The target is a DinB family protein from an Acidobacteriota bacterium. Its binding site combines hydrophobic and histidine side chains on helices with neighboring strands and loops that offer exposed backbone and several charges.

Target sequence: MPINELLIREFDHEMSNTRKTLERVPADKWDWKPHEKSGSLGWMAGHVAVLPGFTTVVIKMPELEIVGVNIPRVEKRADLLDTFEKLRQEARDALTGVTDEQLHQIWTLKEKGKVIFSMPRYDALRIMCFNHILHHRAQLTMYLRQLNVPVPALYGPSADEKGF

The starting design is a helical minibinder of 63 residues: SLSPEQKARLAMTLMFARSDIKQSGDDSPESRRRLASVDRLFDRLADGGYDGLEDEVAALAPF

Computed backbone of the complex, before any changes:
Amino acid sequence: MPINELLIREFDHEMSNTRKTLERVPADKWDWKPHEKSGSLGWMAGHVAVLPGFTTVVIKMPELEIVGVNIPRVEKRADLLDTFEKLRQEARDALTGVTDEQLHQIWTLKEKGKVIFSMPRYDALRIMCFNHILHHRAQLTMYLRQLNVPVPALYGPSADEKGF
Amino acid sequence: SLSPEQKARLAMTLMFARSDIKQSGDDSPESRRRLASVDRLFDRLADGGYDGLEDEVAALAPF
């Protein structure tokens, strides 16, 4: 089985779960922080929403020079789901076209022409998107809990939902 | 020395920190110093790191 087919199955499942979580984010708490060392609710939700864009970049570019790169920013709740869905679809489209050979190729991130790191494209996808989004999505559900917002059932029931 | 995976995690932190500062619209001397710190930390990360690099990157982490 091509690696990209396995990646797409995982991606579709986890992005569906991620959308369910983002849909719960309240607009009136956008600037609220659970702790002084934490990002705001809006920052955390926006961070989760934009990570799929790294999948697209890692697949479509042989390397990335990050001088001048602007990471999309979600300024308000009204833009959250549309931003996520646009980046999710672009990432999914990139995954449909990627080959096993491309996923084994070394991918490089540079700053001002200097190499920061190099690794197989597959590993960069894991670190910069696939694993990363799950980590922060889990943190986001704790934001929802502290705000008394129902937490979605993702890998089984939550206290708020049976999940099936 | 830092592994490629460790460098990637630190680079992700720095990329988001830089993006947050630039997009905040804050042009204060403090914001300029923070951007300069990000640039210096990227240079040191490219050079293989040093003792305390992780602590300086952590100070910029918003999570």

The binder's first helix lies across target residues F54, I71 and M128, its second sits beside E111 and I116, and its tail reaches W43. Every structure and binding effect here is a computational prediction, with no experiment behind it. Each candidate adds mutations to the incumbent, the best binder so far, and is compared with it.

## Candidate 1: Two prolines and a ring

Problem: What do P4→I, F16→Y and P62→E do to the starting design?

Solution: They are predicted to diminish binding. In the first helix, Y16 keeps most of phenylalanine's contacts but loses the target's V50, while I4 settles against M119. In the tail, E62 gives up a backbone hydrogen bond to target G39 and close contact with W43. Either loss could matter.

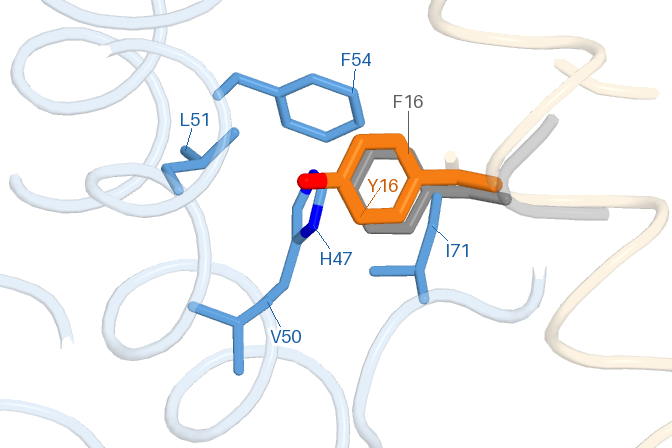
F16→Y, with the old side chain gray, the new one orange, and target residues H47, V50, L51, F54 and I71 blue. Dashes in these pictures mark polar contacts in a single prediction; only those that persist from model to model count as bonds in the text.

## Candidate 2: Hydroxyls on the second helix

Problem: How does the design respond to F42→Y and D43→S?

Solution: Computed binding goes down. Y42 keeps the old ring's partners, but S43 cannot replace aspartate's salt bridge to target K114, which passes to binder D47. The binder's R18 also loses its bridge to E111, and M15 its contact with I66, suggesting a disturbance that reaches the first helix.

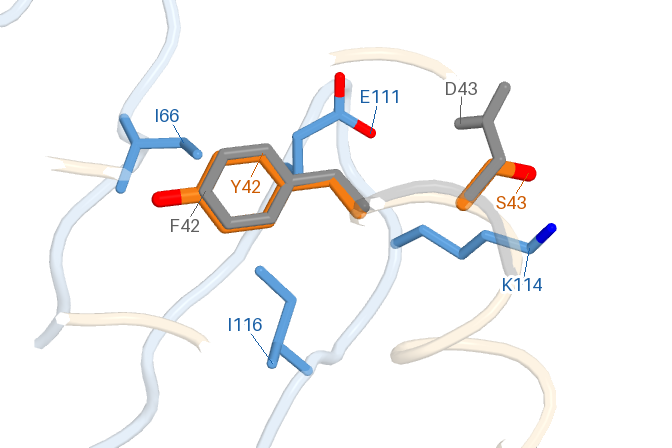
F42→Y and D43→S beside target I66, E111, K114 and I116.

## Candidate 3: Leucine and serine

Problem: What about F42→L with D47→S?

Solution: Predicted affinity increases, and both mutations carry forward in the new incumbent. L42 retains contact with target E111 but leaves I66 and I116, while S47 only grazes K114, as aspartate did. Elsewhere, binder A11, D20 and Q23 gain contacts with I116, R73 and N70, respectively. Trimming the second helix may let the first seat better, though neither mutation is tested alone.

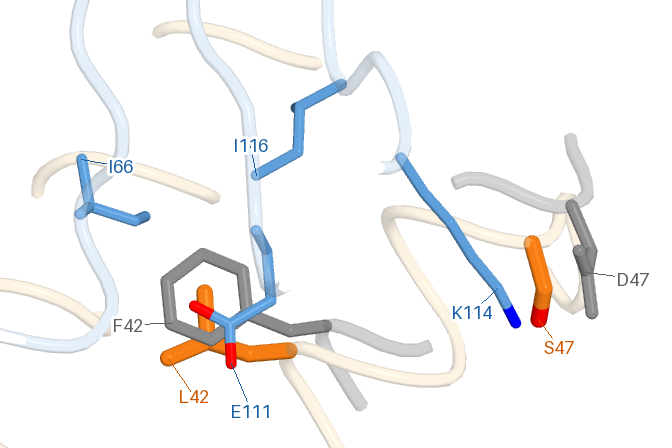
F42→L and D47→S near target I66, E111, K114 and I116.

## Candidate 4: A change in each helix

Problem: What follows from K22→R, V38→A and A59→E?

Solution: The set is predicted to be harmless but brings no clear gain, so the incumbent stays. Where lysine only brushed target G68, R22 hydrogen-bonds to the backbone of V67. Binder positions 38 and 59 make no lasting target contact before or after. The contacts do not explain why the new bond goes unrewarded.

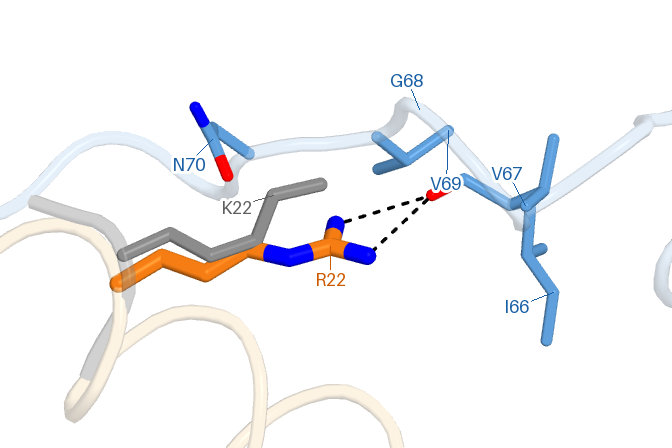
K22→R beside the target loop from I66 to N70.

## Candidate 5: The middle of the first helix

Problem: How do F16→W and R18→L fare?

Solution: This candidate ranks lower. The larger W16 stays among target H47, V50, F54 and I71 but loses L51. With neither charge nor a side-chain donor, L18 forfeits arginine's salt bridge to E111 and hydrogen bond to the I66 backbone. A new bridge from binder D39 to K112 apparently does not compensate.

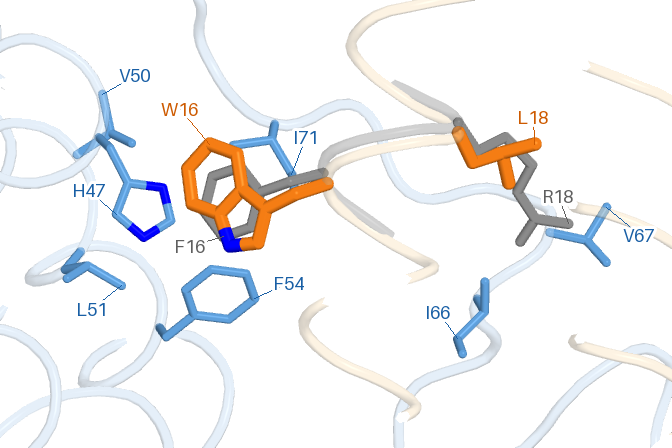
F16→W and R18→L with target H47, L51, F54, I66 and I71.

## Candidate 6: Positions 7 and 11

Problem: What happens with K7→I and A11→W?

Solution: Predicted affinity decreases sharply. I7 keeps lysine's contacts with target I116 and F117, and W11 reaches beyond I116 to I66, L109, F117 and M128. Farther along the first helix, however, M15 loses target F54, and R18 and D20 lose hydrogen bonds to I66 and W43. The bulky tryptophan may wedge the helix out of place.

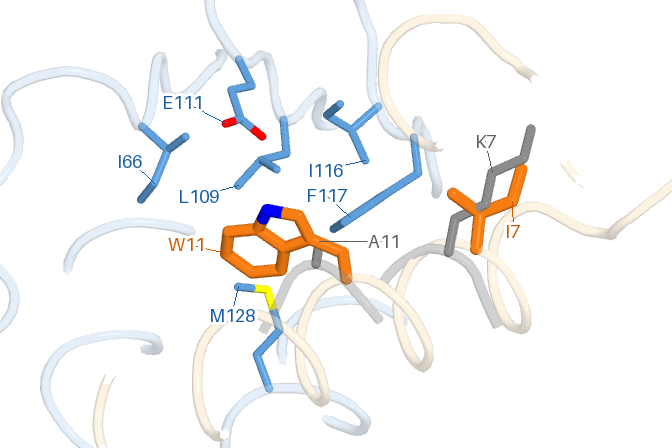
A11→W and K7→I among target I66, L109, I116, F117 and M128.

## Candidate 7: Polar replacements

Problem: Where do P4→N, K22→R and P62→S leave the design?

Solution: Computed binding is essentially unchanged, and the incumbent remains. Unlike the loosely placed proline, N4 rests against target F117 and hydrogen-bonds to the S118 backbone. R22 again bonds to V67. S62 preserves the tail's contact with W43 and its bond to G39, which uses backbone atoms and so need not depend on proline.

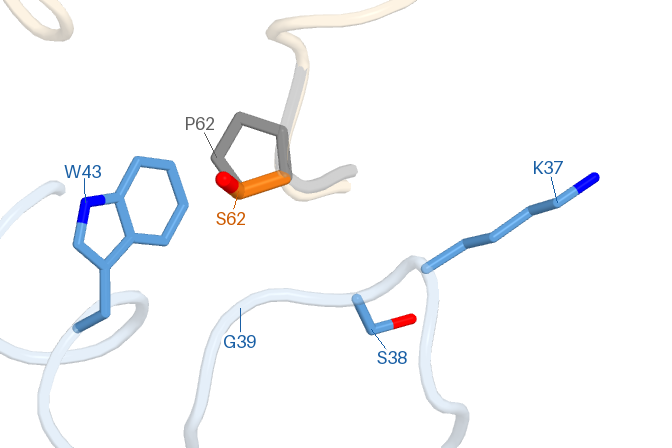
P62→S near target K37, S38, G39 and W43.

## Candidate 8: Two aromatics and a valine

Problem: What is the effect of K7→F, M15→Y and L45→V?

Solution: They are predicted to be very harmful, and the binder can no longer be placed reliably. In the incumbent, M15 lies against target F54 and I66, while K7 and L45 both meet I116. A rigid tyrosine may not fit where flexible methionine does, but without a dependable structure that is conjecture.

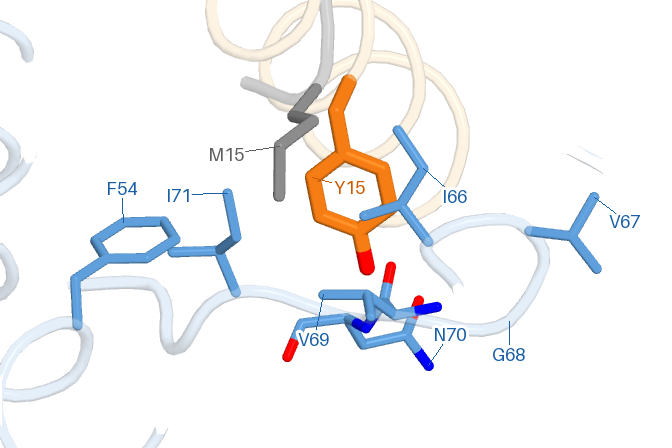
M15→Y, overlaid on the earlier design's pose, with target F54 and the loop from I66 to I71.

## Candidate 9: Positions 8, 42 and 46

Problem: How do A8→W, L42→M and A46→Q compare with the incumbent?

Solution: The candidate ranks far lower. W8 extends from target F117 to L109, I127 and M128. On the second helix, M42 adds I66, and Q46 bonds to the backbone of E111 and K114. Yet binder M12 loses M128, and F16 loses V50 and L51, so the added bulk may displace the central hydrophobic contacts.

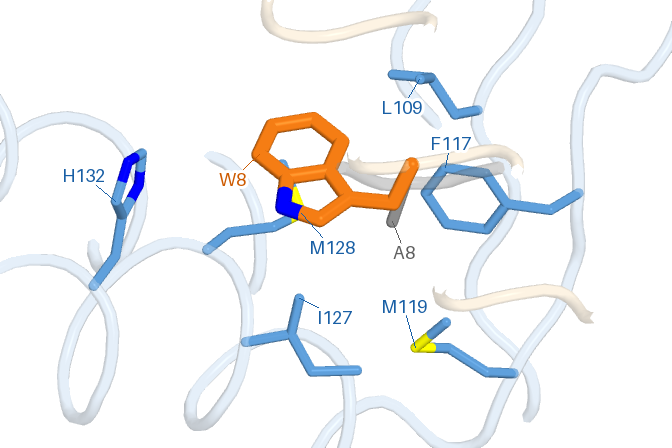
A8→W among target L109, F117, I127 and M128.

## Candidate 10: Positions 15, 16 and 19

Problem: What comes of M15→F, F16→I and S19→A?

Solution: Computed binding goes down steeply, leaving no trustworthy bound arrangement. The original first-helix trio covers target F54, I66 and I71, with S19 hydrogen-bonding to the I71 backbone. Alanine lacks serine's hydroxyl, and the other mutations reshape the hydrophobic face, but their effects cannot be separated.

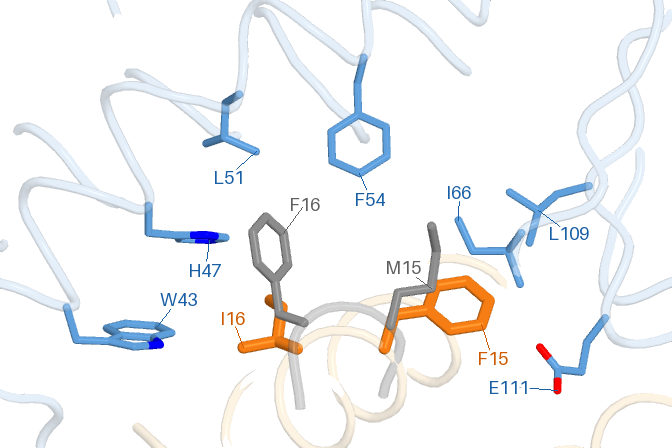
F16→I and M15→F with target H47, L51, F54, I66 and L109.

## Candidate 11: Moving a proline

Problem: What does P4→I do alongside A46→P?

Solution: The pair is predicted to diminish binding. I4 only skims the target, as proline did, and nearby binder K7 loses F117. P46 trades target E111 for V115 and I116 while keeping K114. Proline lacks the backbone NH that helices use for hydrogen bonding, so it may strain the second helix.

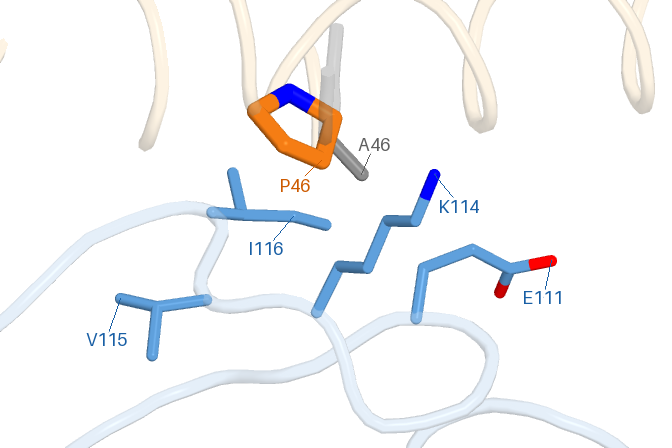
A46→P beside target E111, K114, V115 and I116.

## Candidate 12: Two serines and a glutamate

Problem: How does the interface take F16→S, K22→S and Q23→E?

Solution: Predicted affinity decreases greatly. Small, polar S16 leaves phenylalanine's place against target V50, L51 and F54 vacant, a plausible major cost. S22 hardly reaches the target, and E23 loses glutamine's hydrogen bond to the I71 backbone. Binder R18 also lets go of I66 and E111.

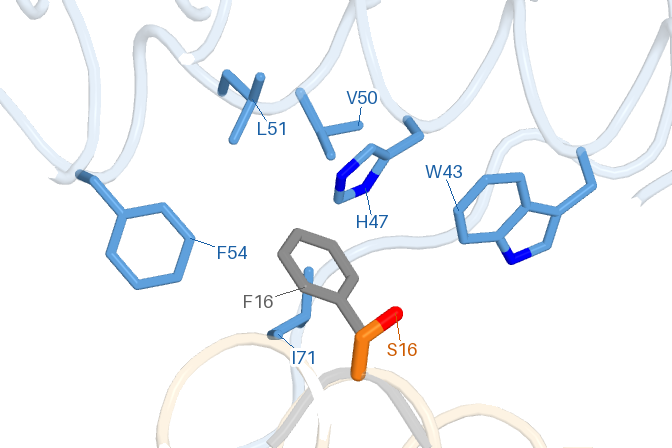
F16→S amid target W43, H47, V50, L51, F54 and I71.

## Candidate 13: Along the first helix

Problem: What results from P4→N, R9→H and K22→R?

Solution: Together they are predicted to boost binding, and all three join the incumbent. Replacing glancing contacts, N4 meets target F117 and bonds to the S118 backbone, while R22 bonds to the V67 backbone. H9 lightly brushes I127, where arginine had no steady partner. Candidate 7 also had N4 and R22 without a gain, so H9 or the retained P62 may make the difference. The contacts do not settle which.

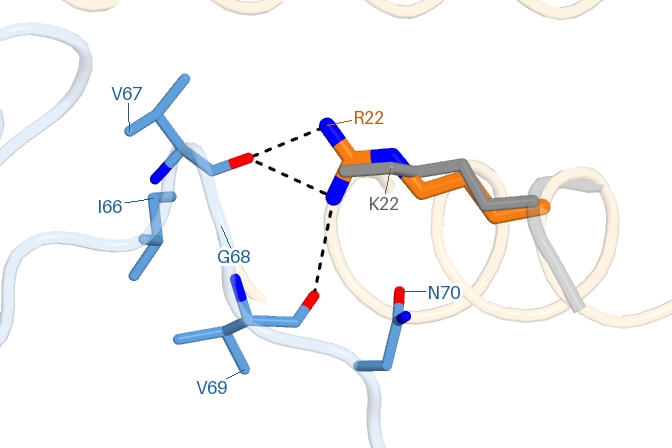
K22→R with target I66, V67, G68, V69 and N70.

## Candidate 14: A charge swap and a methionine

Problem: What do R22→E and S24→M bring?

Solution: Computed binding goes down. E22 loses the bond to target V67, consistent with a carboxylate being unable to donate to a backbone carbonyl. One turn away, binder R18 loses I66, V67 and E111, perhaps drawn aside by the new negative charge. Position 24 stays out of the interface.

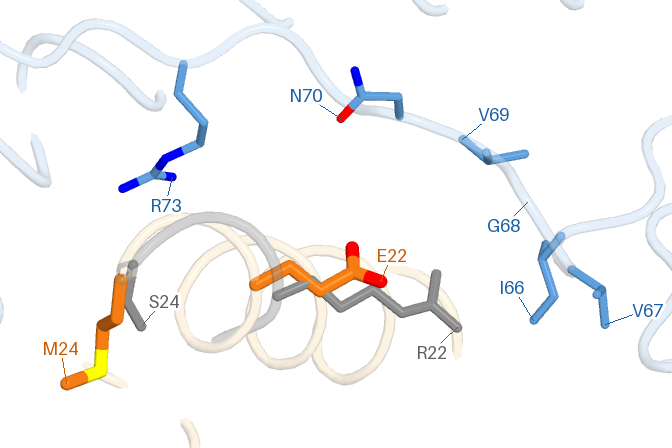
R22→E and S24→M near target I66, V67, N70 and R73.

## Candidate 15: Positions 4 and 12

Problem: Where does a design with N4→F and M12→T rank?

Solution: It ranks lower. F4 reaches target M119 but gives up F117 and the hydrogen bond to S118. T12 keeps H132 while losing F54 and M128, probably because threonine is too short to span the surface methionine covers.

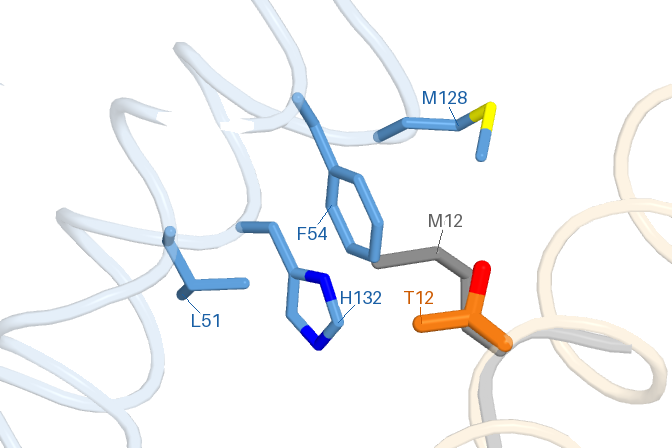
M12→T with target L51, F54, M128 and H132.

## Candidate 16: Tryptophan and leucine

Problem: How do F16→W and R18→L behave on the current incumbent?

Solution: They are again predicted to be harmful. W16 loses target L51, and L18 loses the polar links to I66 and E111. Gains elsewhere, including binder M15 against L109, seem insufficient. Because these mutations appear only together, neither can be singled out.

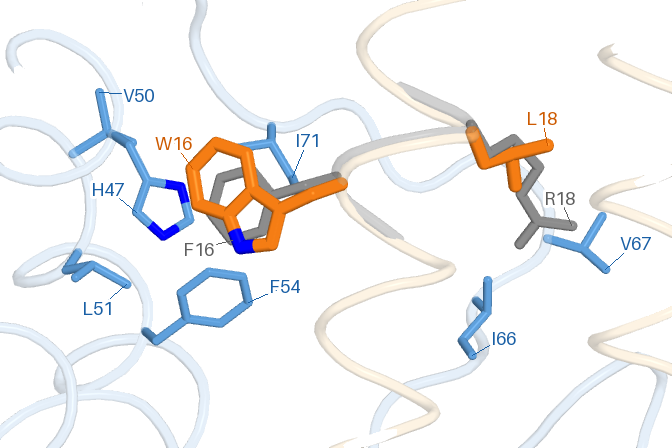
F16→W and R18→L beside target H47, V50, L51, F54, I66 and V67.

## What this target wants

The best design is candidate 13, which carries P4→N, R9→H, K22→R, F42→L and D47→S. It ranks far higher than the start, and its interface is predicted with confidence.

Final sequence: SLSNEQKAHLAMTLMFARSDIRQSGDDSPESRRRLASVDRLLDRLASGGYDGLEDEVAALAPF

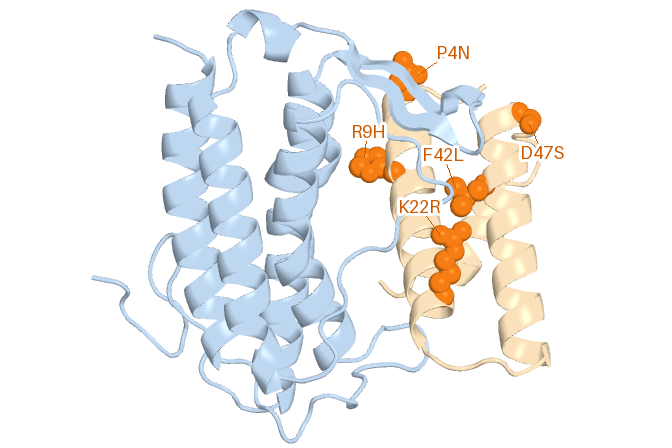
The final complex, with the target pale blue, the binder pale orange and side chains that differ from the start as orange spheres.

The predictions favor a first helix with a closely fitted hydrophobic center: flexible methionines at 12 and 15 around target F54, and phenylalanine at 16 against H47, V50, L51, F54 and I71. Around that center, they favor hydrogen-bond donors facing exposed target backbone. Binder N4 reaches S118, R18 reaches I66, R22 reaches V67, and S19 and Q23 reach I71, while R18 also pairs with E111.

On the second helix, the favored combination is leucine at 42, against target E111, with serine at 47, which bonds to K114 in the final model. The binder's D20, P62 and F63 hold target W43, and position 62 supplies a backbone bond to G39.

The predictions disfavor designs with tryptophan in place of the alanines at 8 or 11, replacements for M12, M15, F16 or R18, glutamate at 22, 23 or 62, or proline at 46, although each was tried alongside other mutations. For predicted affinity, extra contacts at one position appear to be a poor trade when they loosen the rest of the first helix.